Mutating a minibinder against 4-amino-4-deoxychorismate mutase

The target was 4-amino-4-deoxychorismate mutase from Streptomyces pristinaespiralis.

Target sequence: MTPPAIPAAPPATGPAAATDPLDALRARLDAADAALLDAVRTRLDICLRIGEYKRLHQVPMMQPHRIAQVHANAARYAADHGIDPAFLRTLYDTIITETCRLEDEWIASGGAPVPTPVHASASARGAVS

Starting binder: MSPYEYYKIYKILDDPLRRAEARVAALAADEDADEEEREDAKRTARILRRRLQLFEERYGFVQ

Backbone model:
Amino acid sequence: MTPPAIPAAPPATGPAAATDPLDALRARLDAADAALLDAVRTRLDICLRIGEYKRLHQVPMMQPHRIAQVHANAARYAADHGIDPAFLRTLYDTIITETCRLEDEWIASGGAPVPTPVHASASARGAVS
Amino acid sequence: MSPYEYYKIYKILDDPLRRAEARVAALAADEDADEEEREDAKRTARILRRRLQLFEERYGFVQ
């Protein structure tokens, strides 16, 4: 009497793999991560373009109330979406610090033109507006 | 003042202000809080807010 035959290999490449709930969630996560990274890159580029505009047009680099406004907006967003406000404050502090570091480098380089022209009407250091 | 220097000082002044304002809000919501402690919290927050405002007025127009 022979034991049951080895089960046929499951279809490893079929539509069932494409409908796996974990793989679908991972694909959504990958897309969200790509959007996040692109938004951060875009924000850094816009802030540098705003800084360039301000230097060319003698506008103050720092607008007193814009830093507080950026953090206030993030805190409201956190409250509206059940996110810890301290987390978003830390995230924006990290982003704004890097933005300011890049602006320092740009100033030290003699103000070379920013290579990706995306202009916004936001105030000084887009990081803080 | 460079952008990076400005933001570092801004954080040094703003972080304690945020904590002081959070304390004011917490004491306002606490019906059992000592009234002298409530007034001390409000005074501290006003002092810290004024310090930040003075920094922003002095350096907010740096080129």

All structures and binding effects described here were computed, and none was measured in an experiment.

1. The first mutant combined Tyr7 to Phe, Pro16 to Ala and Arg18 to Trp in the binder's first helix, and it came out ahead of the start in the prediction. Phe7 gave up the tyrosine's hydrogen bonds to target His71 and Asp93, but stayed against Ile67, Ile96 and Cys100 and also packed against Asp93 and Thr97. Arg18 had held a positive charge beside target Arg89, whereas Trp18 lay against Arg89 and Ala86, probably relieving repulsion. Position 16 made no lasting contact. All three mutations entered the running best, with their separate contributions unresolved.

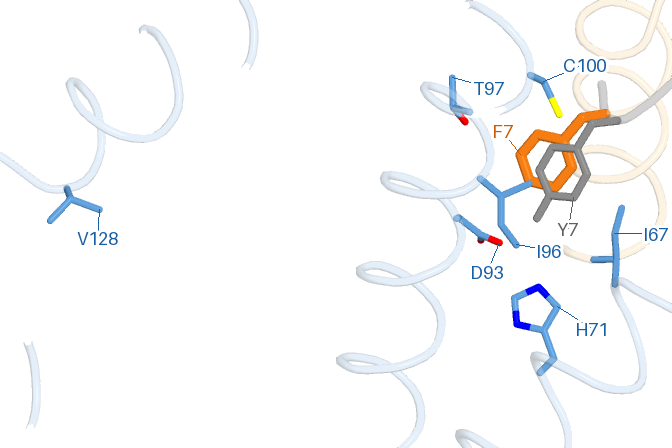
Tyr7 to Phe, with the old side chain in gray, the new one in orange and target residues in blue, including Ile67, His71, Asp93, Ile96 and Cys100. Only one of the repeated predictions is pictured each time, with dashes for its possible hydrogen bonds; the description keeps to bonds found in a majority of the models.

2. Ala22 to Arg, further along that helix, left predicted binding about the same. Neither side chain engaged the target steadily, and small contact changes elsewhere brought no net benefit, so Ala22 stayed.

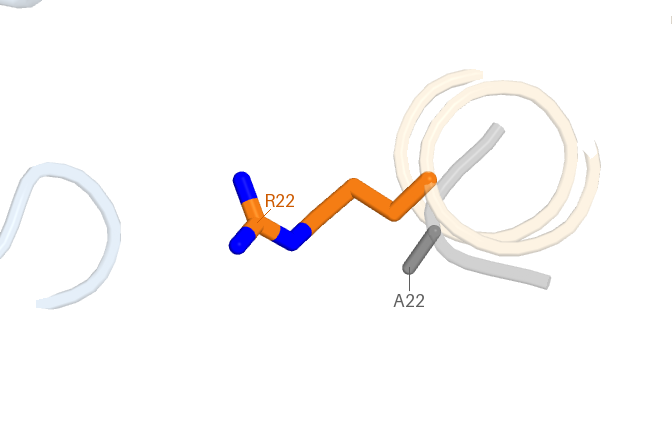
Ala22 to Arg, with no target residue near enough to draw.

3. Asp14 to Gln, Gly60 to Val and Gln63 to Met were together predicted to be damaging, and were dropped. Asp14 had formed a salt bridge with target Arg89, while the two tail residues had only grazed the target. Losing that charge pair was a plausible cause, but the mutant could not be placed reliably on the target, so its contacts were unknown.

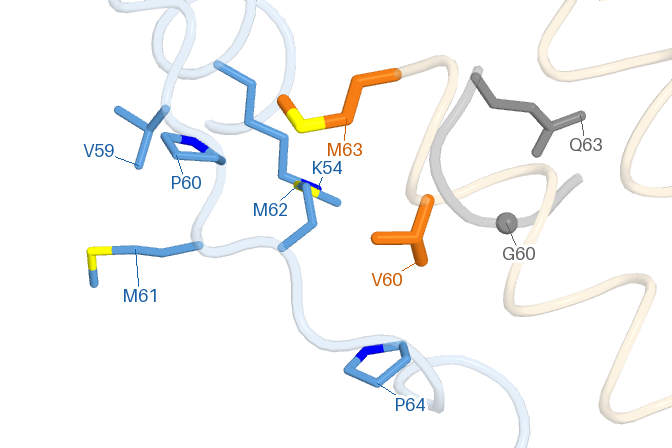
Gln63 to Met and Gly60 to Val, with target Lys54, Val59, Pro60, Met61, Met62 and Pro64.

4. Glu36 to Asp, in the second helix, was predicted to be tolerated, with no real gain. It shortened an acidic side chain that had no stable target contact before or after. The running best was unchanged.

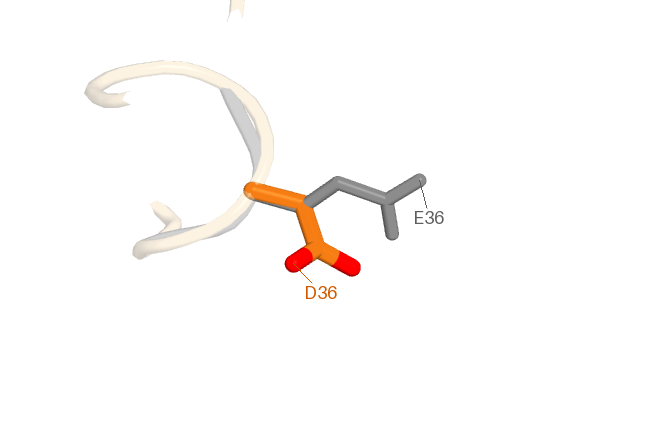
Glu36 to Asp, with the old binder overlaid on the new pose and no target residue within drawing range.

5. Asp15 to Asn, in the first helix, was predicted to bind better and was kept. Aspartate had made a salt bridge with target Arg89 but also sat near the negative Asp93. The neutral amide hydrogen-bonded to both, which suggested that a polar, uncharged group suited a spot between opposite charges.

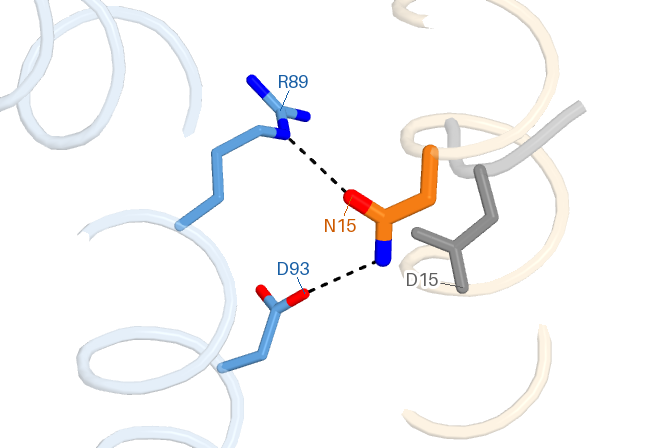
Asp15 to Asn, beside target Arg89 and Asp93.

6. For Phe61 to Asp, in the binder's tail, the predicted effect was neutral. Both side chains rested against target Pro60, so that contact did not appear to need an aromatic ring. Phe61 remained.

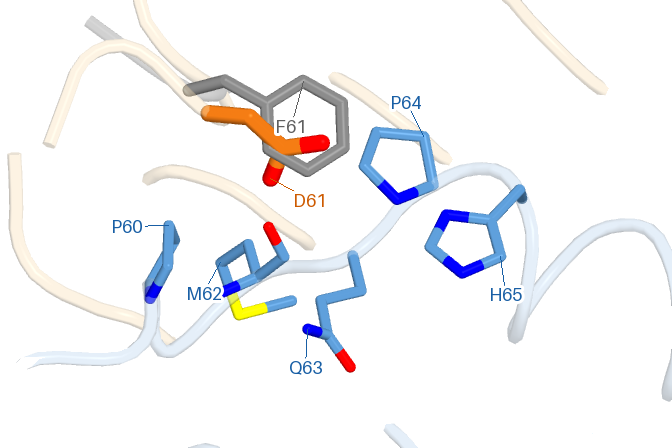
Phe61 to Asp, with target Pro60, Met62, Gln63, Pro64 and His65.

7. Trp18 to Arg, a reversion, came out far behind in the prediction. Arginine lost the contact with target Ala86 and again put a positive charge next to Arg89. The binder shifted, and its Pro3 and Tyr6 left target Met62 while its tail found new contacts. This single change showed that Trp18 mattered in the running best, probably through both packing and the absence of repulsion, and the tryptophan stayed.

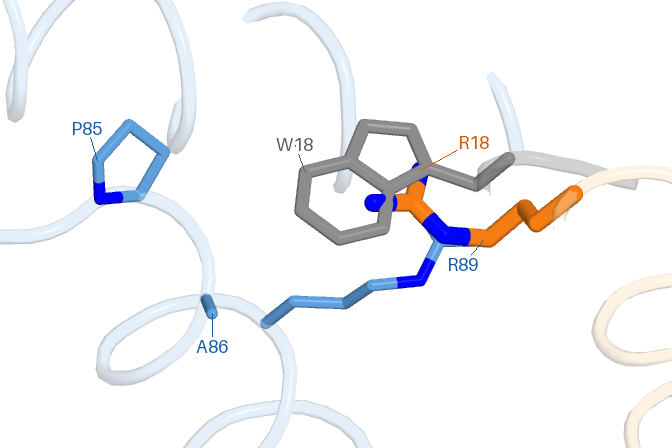
Trp18 to Arg, with target Pro85, Ala86 and Arg89.

8. Ser2 to Lys, just before the first helix, was predicted to bind worse and was discarded. Serine had hydrogen-bonded to target Asp104, whereas lysine merely lay against it, forming no salt bridge despite the opposite charge. The short hydroxyl side chain seemed to fit the geometry better. Further along, binder Asn15 also lost its hydrogen bond to target Asp93.

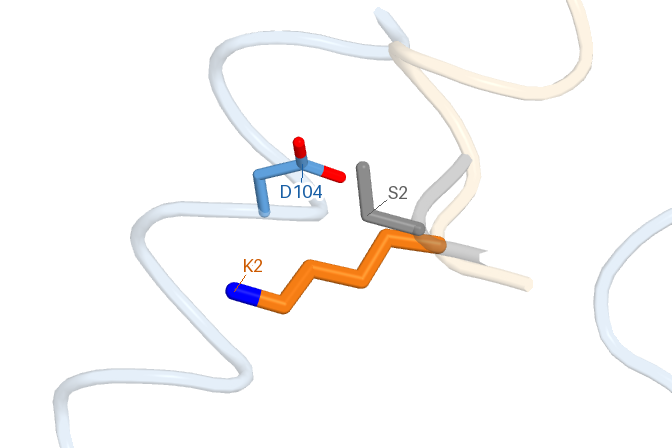
Ser2 to Lys, next to target Asp104.

9. Glu56 to Ile, in the second helix, came out slightly ahead in the prediction and joined the running best. Both residues packed against target Pro64. A hydrophobic side chain may have suited the nonpolar proline ring better than a carboxylate did.

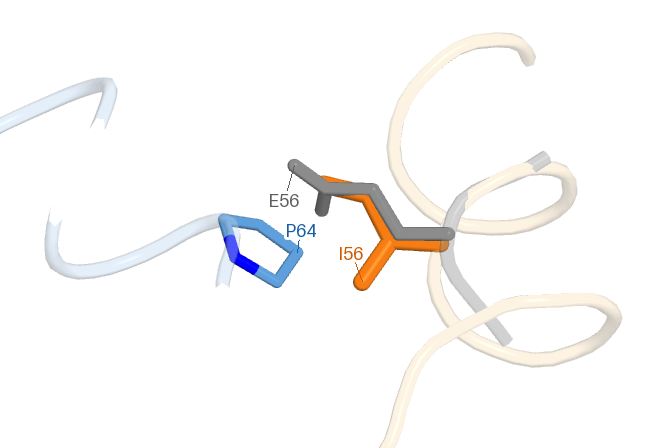
Glu56 to Ile, beside target Pro64.

10. Ala22 to Arg, tried again on the updated running best, made no appreciable difference to predicted binding. This time the arginine brushed target Pro85, which alanine had not, but apparently too lightly to matter. It was not retained.

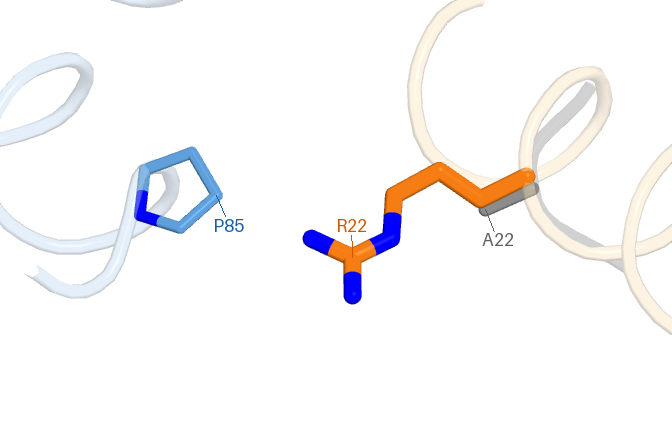
Ala22 to Arg, with target Pro85.

11. The next mutant carried Pro3 to Met, Asn15 to Gln and Trp18 to Tyr, and the predicted effect was negative. Met3 traded target Ile107 for Met61 and gained a backbone hydrogen bond to Asp104. The longer Gln15 lost the hydrogen bonds to target Arg89 and Asp93, and the smaller Tyr18 kept target Arg89 but no longer reached Ala86. Those losses were plausible causes, although no mutation could be blamed individually. None was kept.

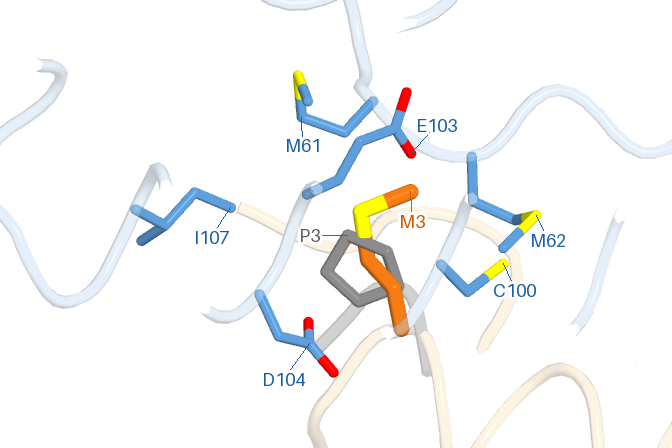
Pro3 to Met, among target Met61, Met62, Cys100, Glu103, Asp104 and Ile107.

12. Lys8 to Gln, Asp34 to Thr and Arg58 to Leu were jointly predicted to be slightly advantageous, and all were carried forward. In the first helix, Gln8 formed a hydrogen bond to target Thr97, where lysine had had no steady partner. Loop position 34 and second-helix position 58 stayed out of regular contact. The new bond may have helped, but it was not tested alone.

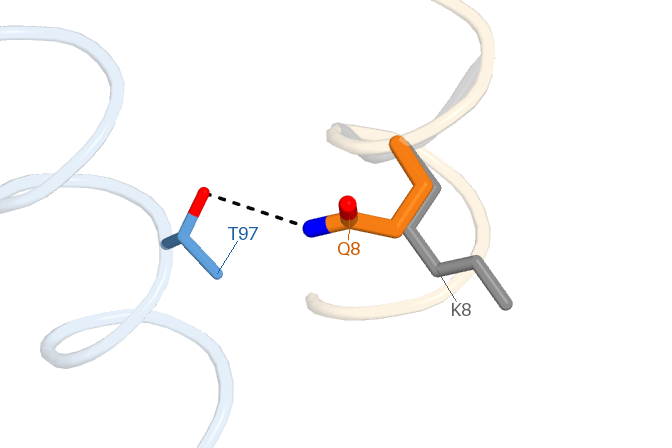
Lys8 to Gln, beside target Thr97.

13. With Tyr6 to Met in its first helix, the binder came out behind in the prediction. The tyrosine had packed against target Met62, which the methionine only skimmed. Binder Tyr10 and Phe55 picked up contacts with Met62, but these apparently did not replace the broad ring at position 6. Tyr6 was retained.

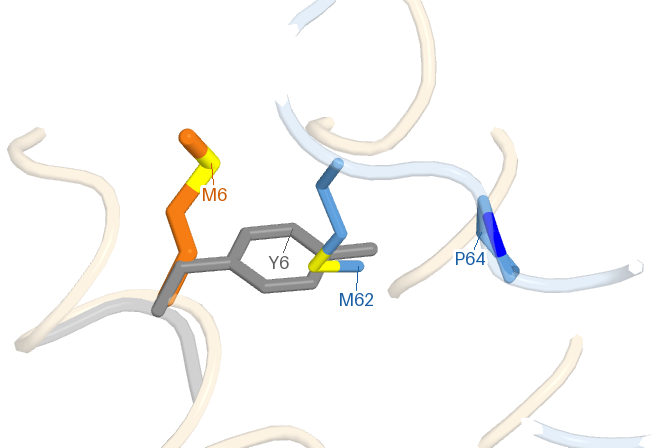
Tyr6 to Met, with target Met62 and Pro64.

14. Pro3 to Ile, Tyr4 to Leu and Gln8 to His came out about level with the running best in the prediction and were not adopted. Ile3 gained target Met61, Met62 and a backbone hydrogen bond to Asp104, but lost Ile107. Leu4 held on to target Thr97 and Cys100 but not Arg101, and His8 lacked the hydrogen bond to Thr97. Gains and losses may have cancelled.

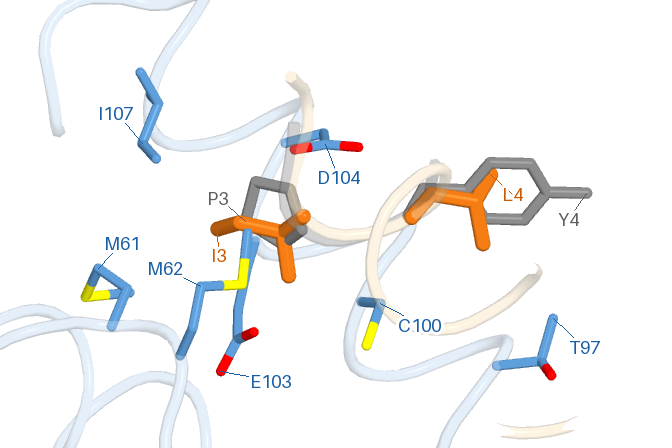
Pro3 to Ile and Tyr4 to Leu, with target residues including Met61, Met62, Thr97, Cys100 and Asp104.

15. Gly60 to Pro, in the binder's tail, was predicted to bind better and was kept. Glycine had made no lasting contact, and the proline only grazed the target's own Pro60, so direct contacts explained little. Neighboring binder Phe61 gained packing against target Gln58, perhaps because proline restricted the tail to a useful shape.

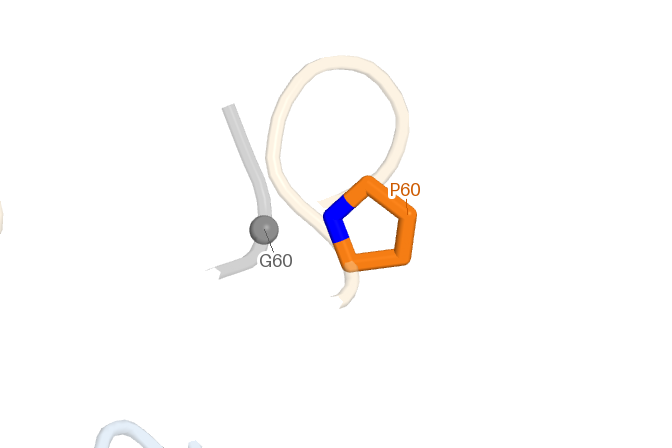
Gly60 to Pro, with no target residue close enough to be shown.

That last mutant was the best overall and was predicted to bind far better than the start, with a confidently modelled interface. It carried Phe7, Gln8, Asn15, Ala16, Trp18, Thr34, Ile56, Leu58 and Pro60.

Final binder: MSPYEYFQIYKILDNALWRAEARVAALAADEDATEEEREDAKRTARILRRRLQLFIELYPFVQ

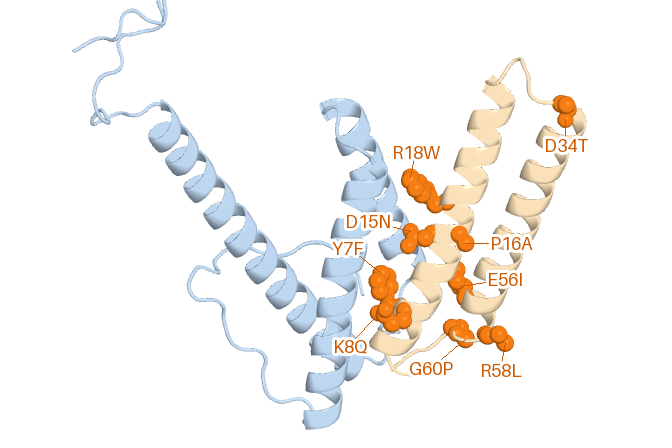
The final complex, with the target in pale blue, the binder in pale orange and side chains that differ from the start as orange spheres.

Overall, the predictions favored a binder whose first helix carried most of the interface. At one end, that meant a small hydrogen-bonding Ser2 facing target Asp104, followed by nonpolar packing from binder positions 3 and 4 around target Cys100. Rings sat at the center, with binder Tyr6 on target Met62, Phe7 among target Ile67, Ile96 and Cys100, and Tyr10 on target Pro64 and Ile67. Binder Gln8 and Lys11 supplied hydrogen bonds to target Thr97.

Around target Arg89 and Asp93, the favored binder combined an acidic Asp14, a short neutral amide at 15 and a large aromatic at 18. Beyond that helix, a hydrophobic residue at 56 helped slightly and proline at 60 helped more clearly, while the mutations at 22, 36 and 61 made little difference. The predictions argued most strongly against arginine at 18, and also against aspartate at 15, lysine at 2 and methionine at 6. Removing the charge at 14 or lengthening the amide at 15 looked risky too, though each was tried only alongside other mutations.